# Shaping a nanobody against a hemerythrin-like protein

The target was a hemerythrin-like domain-containing protein from unclassified Candidatus Melainabacteria, and the sequence used may be just one domain of it. The binder was a 121-residue nanobody.

Target sequence: MTMKLKDELITGVEEIDKQHAELFEKFDRLLLACNNRMEIEEIRNIINYLEKYISIHFISEEKLMEKYDYPDKKSHIMEHRFFDENFISIKKVFKEQGGSIEFVRQIKQLLVNWFVQHIESVDKAFAEFIKSKIQ

Starting nanobody: QVQLVESGGGLVQAGDSLRLSCAASGLTDLILGEGWFRQAPGREREFVASIGRITGKRYGTDSVKGRFAISRDNAKNTMYLQMNSLKPEDTAVYYCAARLFGQPPRQGPYWGQGTQVTVSS

This is the structural model for those sequences.
Amino acid sequence: MTMKLKDELITGVEEIDKQHAELFEKFDRLLLACNNRMEIEEIRNIINYLEKYISIHFISEEKLMEKYDYPDKKSHIMEHRFFDENFISIKKVFKEQGGSIEFVRQIKQLLVNWFVQHIESVDKAFAEFIKSKIQ
Amino acid sequence: QVQLVESGGGLVQAGDSLRLSCAASGLTDLILGEGWFRQAPGREREFVASIGRITGKRYGTDSVKGRFAISRDNAKNTMYLQMNSLKPEDTAVYYCAARLFGQPPRQGPYWGQGTQVTVSS
Repeated sequence: MTMKLKDELITGVEEIDKQHAELFEKFDRLLLACNNRMEIEEIRNIINYLEKYISIHFISEEKLMEKYDYPDKKSHIMEHRFFDENFISIKKVFKEQGGSIEFVRQIKQLLVNWFVQHIESVDKAFAEFIKSKIQ
Repeated sequence: QVQLVESGGGLVQAGDSLRLSCAASGLTDLILGEGWFRQAPGREREFVASIGRITGKRYGTDSVKGRFAISRDNAKNTMYLQMNSLKPEDTAVYYCAARLFGQPPRQGPYWGQGTQVTVSS
């Protein structure tokens, strides 16, 4: 999965698009580390860094929603909080199984696909709202 | 696959308290997100409060901040909404909601049937 794999995910808001691209790059690094069978501690460090980056990204989006008084910010924040619960569940899989095939499958299905759908359904709506306010 | 049943609604006076309950059954081990919504006549259903199953973190809408408290009894698979200092504006049908592990953003939660709360002045 690369930054250019899904042009359909571009929102048109530069800050958001940059963070999305970096997020997917970090997903690719995690999946590659698992496929290359890196030491479990190194994979754990990548997971922890990814978790921190996701949190910073959510905070950045939430600040923008507040700045522009986005009407649907509550719904958007709820999706971010629900993601946090899912991420913790996936970390438990890693604790028990390491970078196993099951962990890789869950990263792809429950994190990567989640973010694709989140961008398509929620982030693009917010980006359209921001663009209407700047014009 | 998940069934939610609300109880505890009723008619009360402004300033009173009520505690709503939401009993969950079915695939309850998969529940990661739980919350309360409400719908007043002629209005869209609105978020009230939520609690994360794993983190225990709580989030609530501004209009009920400091007055409503969400909690959970894991042994009973029951979520509660303690509503204090009730106002006529809190009059609504209250719904509990649950989301399961891996549920995508576009898929709605499972809903209960609702319980009526009426606050007279």

The site lay on helices. One stretch mixed the charged E79, R81 and E85 with the hydrophobic M78 and F82 and the polar N86, while another carried Q106, L110, W114 and Q117. Numbering runs sequentially along each chain, with no antibody scheme applied.

At the start, the nanobody's CDR2 residues R53, I54 and T55 made backbone hydrogen bonds to the target's E85, and L32 in CDR1 rested against E85 and N86. In CDR3, R99 formed a salt bridge with the target's E79, while residues 101 to 105 stretched from N86 toward W114.

Every structure and binding change here came from a computational model, and none was measured. Each step applied its swaps to the best design up to that point, the current lead.

## Step 1: P105S/R106Q

P105S/R106Q against the starting design: the predicted advantage went to the starting design. In CDR3, P105 had lain against the target's W114, Q117 and H118, and R106 had grazed Q117 and S121. The variant could not be placed reliably. Serine offers less nonpolar surface and rigidity than proline, and glutamine lacks arginine's charge, but the two effects could not be separated.

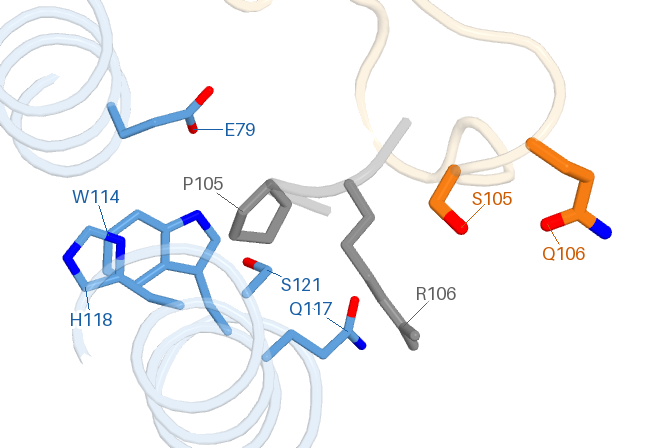
P105S/R106Q laid onto the earlier pose near the target's W114, Q117 and H118, with old side chains in gray, new ones in orange and target residues in blue. The close-ups each come from a single predicted structure, whose polar contacts are dashed; the text counts only contacts that most of the models share.

## Step 2: R99L/G102N

R99L/G102N was a predicted regression from the current lead. The binder's R99 had paired with the target's E79 and leaned on F82, while G102 made a backbone hydrogen bond to N86. No dependable pose emerged. Leucine cannot form a salt bridge, which is one plausible cost, though asparagine may also have disturbed the loop.

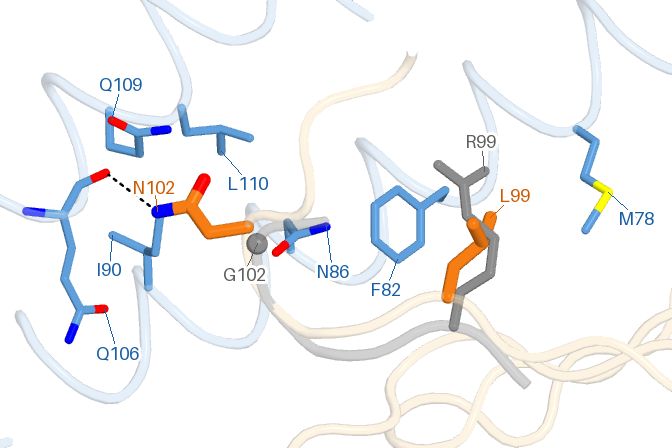
R99L/G102N, with the target's F82, N86 and L110 among the residues shown.

## Step 3: F101R/G102F

Following F101R/G102F, the nanobody was predicted to bind far more tightly. Its F101 had touched the target's N86, S89, I90, Q106 and L110. Arginine there kept the L110 contact and hydrogen-bonded to N86 and Q106. Next door, F102 settled against L110 in place of glycine's backbone bond to N86.

The pair seems to have divided the work on a mixed surface, with arginine serving the amides and both side chains covering the leucine. Elsewhere, the binder's S50 gained contact with the target's F82 as Q103 lost it. This became the current lead.

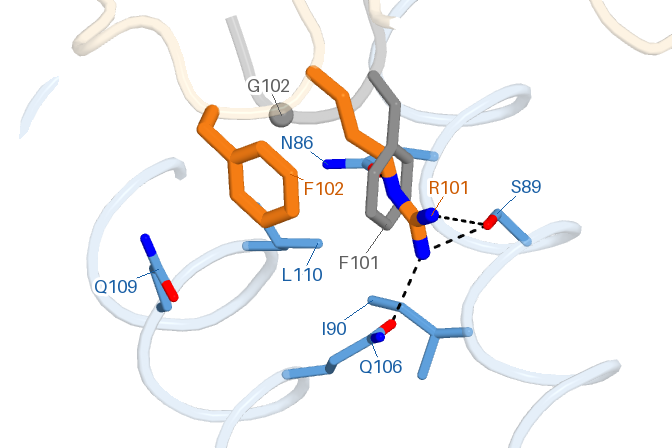
F101R/G102F beside the target's N86, Q106 and L110.

## Step 4: G52L/P104F/P105S

G52L/P104F/P105S versus the current lead: a large predicted advantage for the lead. In CDR2, G52 had only brushed the target's E85. In CDR3, P104 had skimmed Q117, and P105 had rested on W114 and Q117. The variant's placement was uncertain. Removing consecutive prolines could have loosened CDR3, although the leucine confounded that reading.

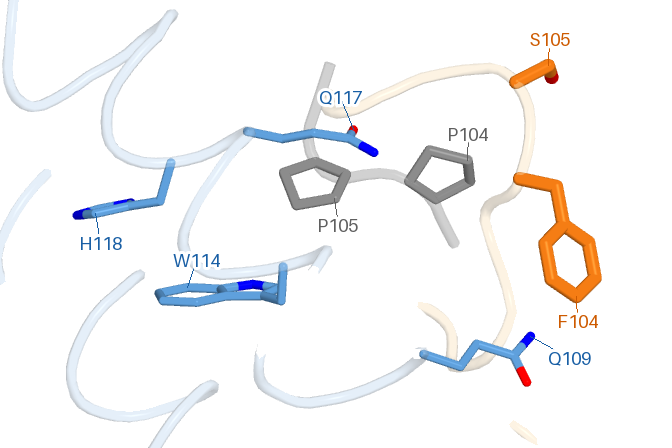
P104F/P105S laid onto the earlier pose near the target's W114, Q117 and H118.

## Step 5: P104F/P105S

P104F/P105S on its own was a large predicted regression from the current lead. The same proline contacts with the target's W114 and Q117 were at stake, and again no trustworthy pose appeared. G52L was therefore not needed for the previous loss: in this background, the CDR3 pair was enough.

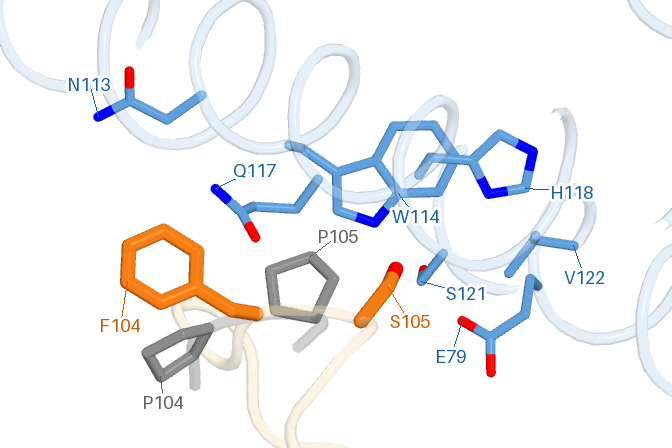
P104F/P105S with the target's E79, N113, W114 and Q117.

## Step 6: G52L/I54V

With G52L/I54V, the nanobody was expected to bind less tightly. In CDR2, L52 reached the target's F82 and E85, while V54 kept the backbone bond to E85 but lost isoleucine's packing there. The binder's Y59 gained contact with the target's M78 and R81, and F102 with N86. However, framework residues F37 and F47 left M78, and S50 left F82. The leucine may have displaced neighboring contacts as it made its own.

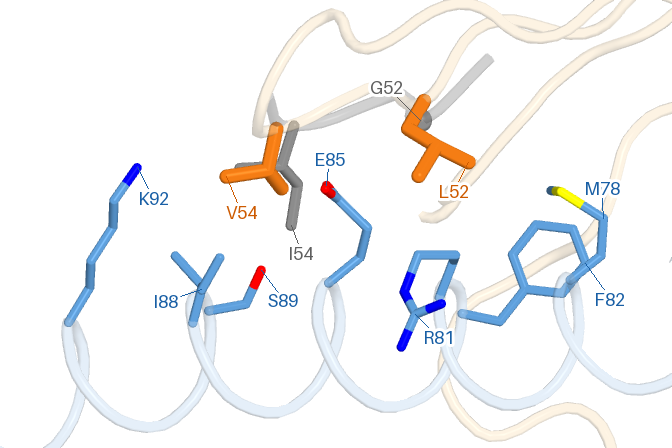
G52L/I54V near the target's F82, E85 and I88.

## Step 7: G52H/Y59I

Between G52H/Y59I and the current lead, the prediction strongly favored the lead. The binder's Y59 had lain against the target's K74 and I77, and G52 sat at the edge of E85. The model found no convincing arrangement for the variant. Histidine may have crowded CDR2, or isoleucine may have lacked tyrosine's reach.

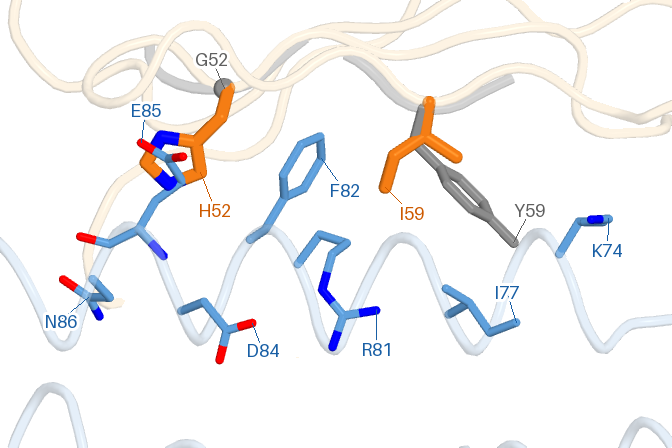
G52H/Y59I laid onto the earlier pose near the target's K74, I77 and E85.

## Step 8: G33L/F102G

G33L/F102G marked a steep predicted decline from the current lead. In CDR1, G33 had been just within reach of the target's F82, while F102 in CDR3 covered L110. The resulting pose was unreliable. Returning to glycine removed the ring from that hydrophobic contact, and leucine may have been too large beside F82.

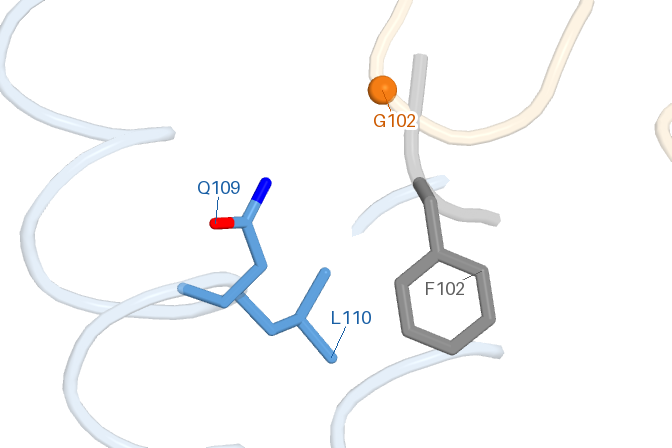
F102G beside the target's Q109 and L110.

## Step 9: G52A/R99K/R106A

After G52A/R99K/R106A, modelled binding was far weaker. The current lead had salt bridges from R99 to the target's E79 and from R106 to E120, with G52 lightly touching E85. The variant had no well-defined pose. Alanine cannot pair with E120, and lysine keeps the charge at 99 but lacks arginine's flat, hydrogen-bonding tip. Any of the swaps could have contributed.

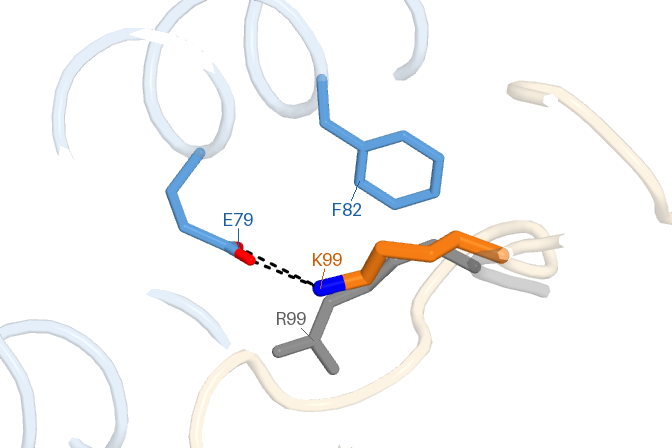
R99K beside the target's E79 and F82.

## Step 10: R53K/Y59A/R99P

R53K/Y59A/R99P against the current lead: the lead held a wide predicted advantage. The binder's R53 had only grazed the target's E85, but Y59 had met K74 and I77, and R99 had engaged E79 and F82. No credible pose was found. Alanine removed a ring, and proline removed a charge while constraining the backbone, so several costs were plausible.

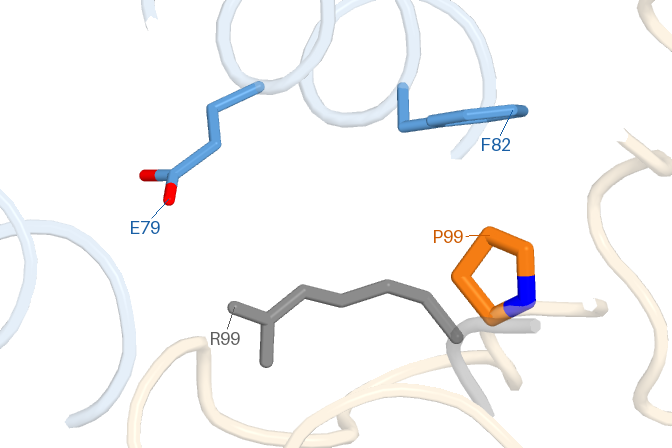
R99P beside the target's E79 and F82.

## Step 11: I54V/P104F/P105S

I54V/P104F/P105S was a predicted improvement on the current lead. F104 spread across the target's N113, W114 and Q117, where proline had only skimmed Q117, and S105 moved from proline's spot by W114 to touch E79. A broad aromatic ring is a natural partner for a tryptophan and its flanking amides.

In CDR2, V54 kept its backbone bond to the target's E85 and shifted its packing to I88. R53 regained a backbone bond to E85, and Y59 left I77 to hydrogen-bond with R81. The binder's F37 and S50 lost their contacts with M78 and F82.

Only I54V separated this variant from step 5, so it made the difference in this combination. A slightly smaller side chain may have let the loops reseat, but the contacts did not establish how. All three swaps were carried forward.

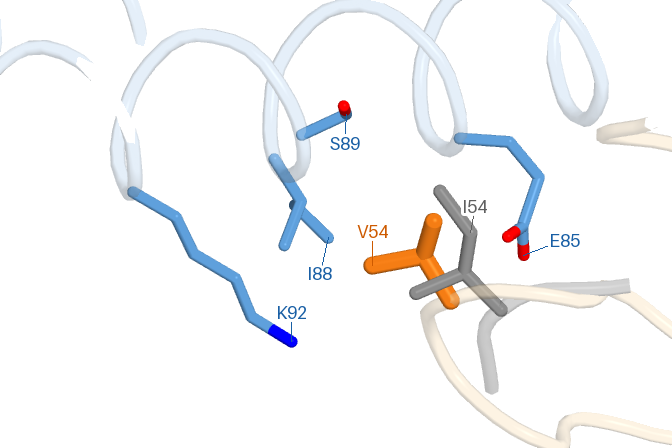
I54V with the target's E85, I88, S89 and K92.

## Step 12: L30Q/G33A

Following L30Q/G33A, the nanobody was predicted to bind more tightly. Both swaps were in CDR1, where position 30 had no lasting target contact before or after. A33 rested against the target's F82, which glycine had hardly reached. Hydrogen bonds from the binder's Y59 to R81 and from R101 to the target's Q106 disappeared.

A methyl group filling a small gap beside the ring is the simplest inference, though an indirect effect of Q30 remains possible. This became the current lead.

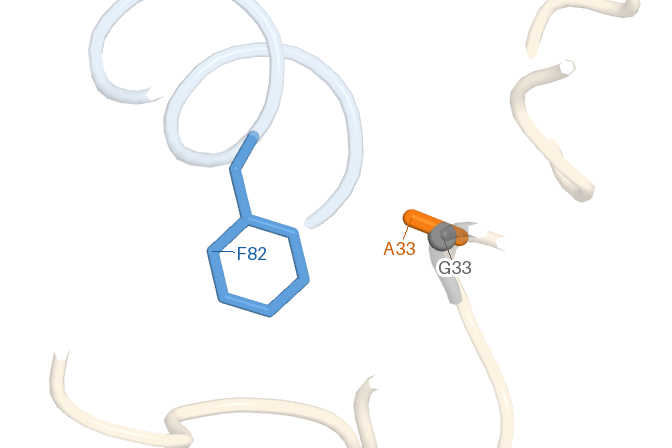
G33A beside the target's F82.

## Step 13: Y59T/F102H/R106L

Y59T/F102H/R106L versus the current lead: a large predicted advantage for the lead. By now the binder's F102 touched the target's N86, I90, Q106, Q109 and L110, with a backbone bond to N86. Histidine retained only Q106 and Q109, suggesting that a smaller, more polar ring suited the hydrophobic residues poorly.

T59 lost tyrosine's contacts with the target's M78 and R81, although F47 picked up M78. L106 stayed peripheral, and the binder's Q103 lost a backbone bond to W114.

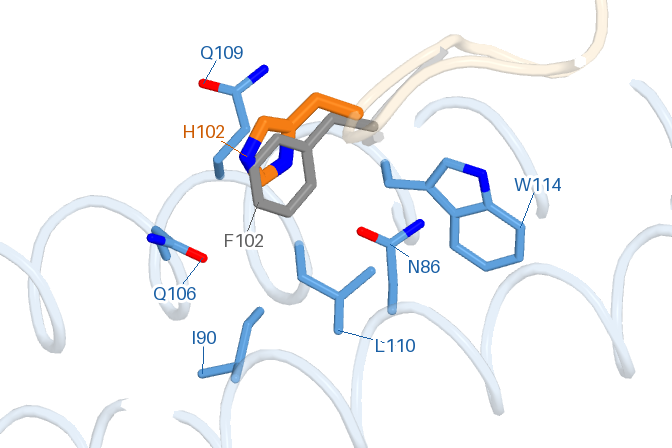
F102H among the target's N86, I90, Q106, Q109 and L110.

## Step 14: F104G/S105D

F104G/S105D was a major predicted regression from the current lead. Glycine gave up the ring's coverage of the target's N113 and W114, leaving a faint touch on Q117. D105 lost serine's contact with E79, as might be expected of two negative charges. The binder's Q103 also lost its bond to W114 and V54 left S89, while F47 gained M78.

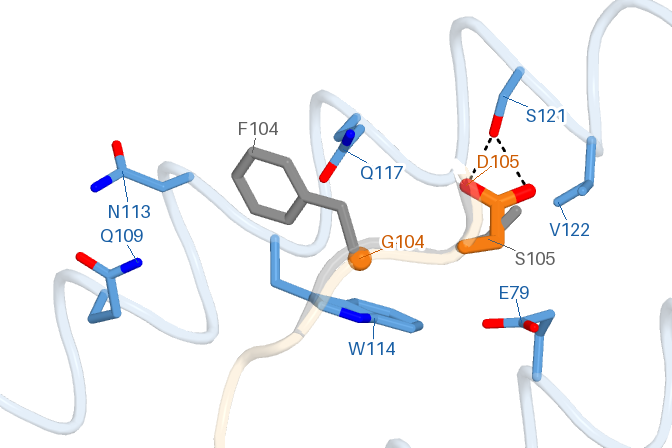
F104G/S105D near the target's E79, N113, W114 and Q117.

## Step 15: R101V/F102D/S105G

With R101V/F102D/S105G, predicted binding fell sharply. In the current lead, R101 hydrogen-bonded to the target's S89, F102 covered the I90 and L110 patch, and S105 touched E79. The variant could not be positioned with confidence. Valine has no side-chain donor, and aspartate would bring charge to a partly hydrophobic surface, both likely costs.

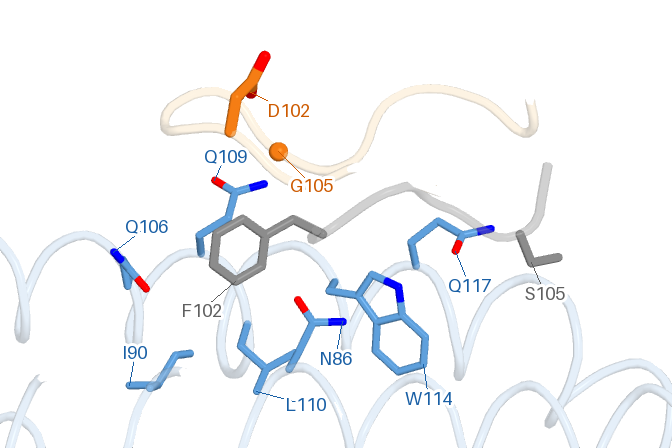
F102D/S105G laid onto the earlier pose near the target's I90, L110 and W114.

## Step 16: F102V/R106F

Between F102V/R106F and the current lead, the model gave the lead a large advantage. The binder's F102 had spanned the target from N86 to L110, while R106 merely brushed Q117, E120 and S121. No reliable pose resulted. Valine is hydrophobic but probably too short for that span, though the new ring at 106 could share the blame.

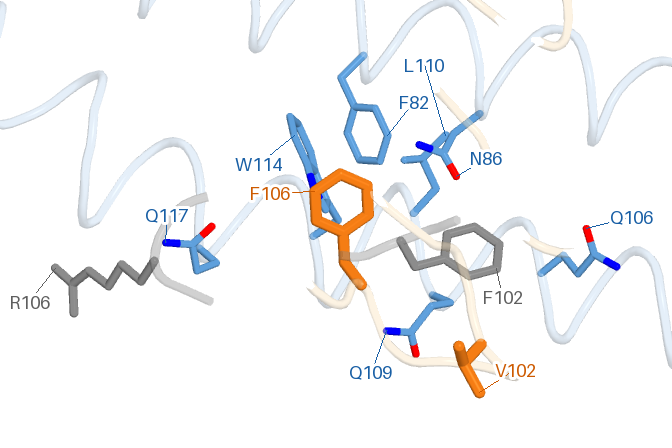
F102V/R106F laid onto the earlier pose near the target's N86, L110 and Q117.

## Step 17: G52Q/S105N

G52Q/S105N was a substantial predicted setback from the current lead. Q52 pressed against the target's E85, which glycine had only grazed, and N105 kept the E79 contact while adding a hydrogen bond to S121. The binder's L32 also reached F82, and R101 regained its bond to the target's Q106.

Against those gains, backbone bonds from the binder's R53 to E85 and Q103 to W114 vanished, and V54 left S89. The larger side chains may have nudged both loops out of position.

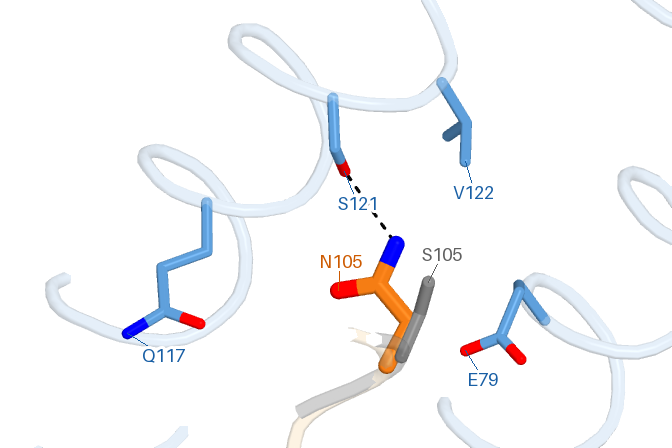
S105N near the target's E79, Q117 and S121.

## Step 18: L32Y/A33Y/V54K

Following L32Y/A33Y/V54K, the nanobody was expected to bind far less tightly. In CDR1, Y32 kept leucine's contacts with the target's E85 and N86 and added a hydrogen bond to S89, while Y33 extended beyond F82 to M78 and R81. K54 kept the backbone bond to E85 but lost valine's contacts with I88 and S89.

Nearby, the binder's Y59 left R81 for I77, T55 reached I88 and F47 met M78. With so much gained, the contacts did not readily explain the loss, although crowding by the tyrosines is possible.

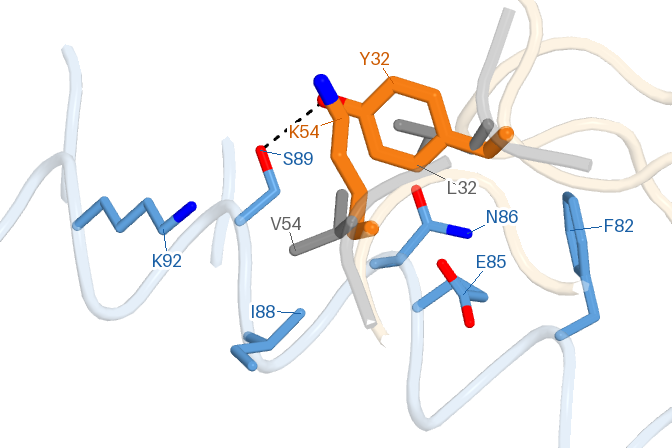
L32Y/V54K near the target's E85, N86, I88 and S89.

## The final design

The best design overall came from step 12 and carried L30Q/G33A/I54V/F101R/G102F/P104F/P105S. It was predicted to bind far better than the start, with a confidently modelled interface.

Final nanobody: QVQLVESGGGLVQAGDSLRLSCAASGLTDQILAEGWFRQAPGREREFVASIGRVTGKRYGTDSVKGRFAISRDNAKNTMYLQMNSLKPEDTAVYYCAARLRFQFSRQGPYWGQGTQVTVSS

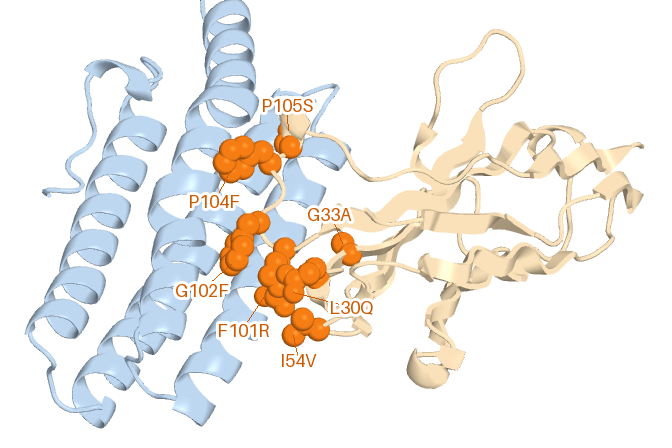
The final complex, with the target in pale blue, the nanobody in pale orange and side chains that differ from the start as orange spheres.

## What this target wants from a binder

The predictions favor a CDR3 with phenylalanine at 102 over the target's I90 and L110, and another at 104 against W114. Around them, they favor arginine at 99 for E79 and F82, a long hydrogen-bond donor such as arginine at 101 near N86 and S89, and a small, uncharged serine at 105. The F104/S105 pair was favored only alongside V54.

In CDR1 and CDR2, the predictions favor modest sizes: leucine at 32, alanine at 33 against the target's F82, glycine at 52 and valine at 54 against I88. These accompany backbone bonds from binder residues 53 to 55 to E85. Tyrosine at 59 covers the target's M78 and R81, and the framework's D62 pairs with K74.

The predictions disfavor replacing the binder's R99, Y59 or either CDR3 phenylalanine, adding bulk at 52, going beyond alanine at 33, and placing an acid near the target's E79. Because every swap was tried in company, these are patterns across combinations. They suggest that extra contacts are worth little when they come at the cost of the existing fit along the helices.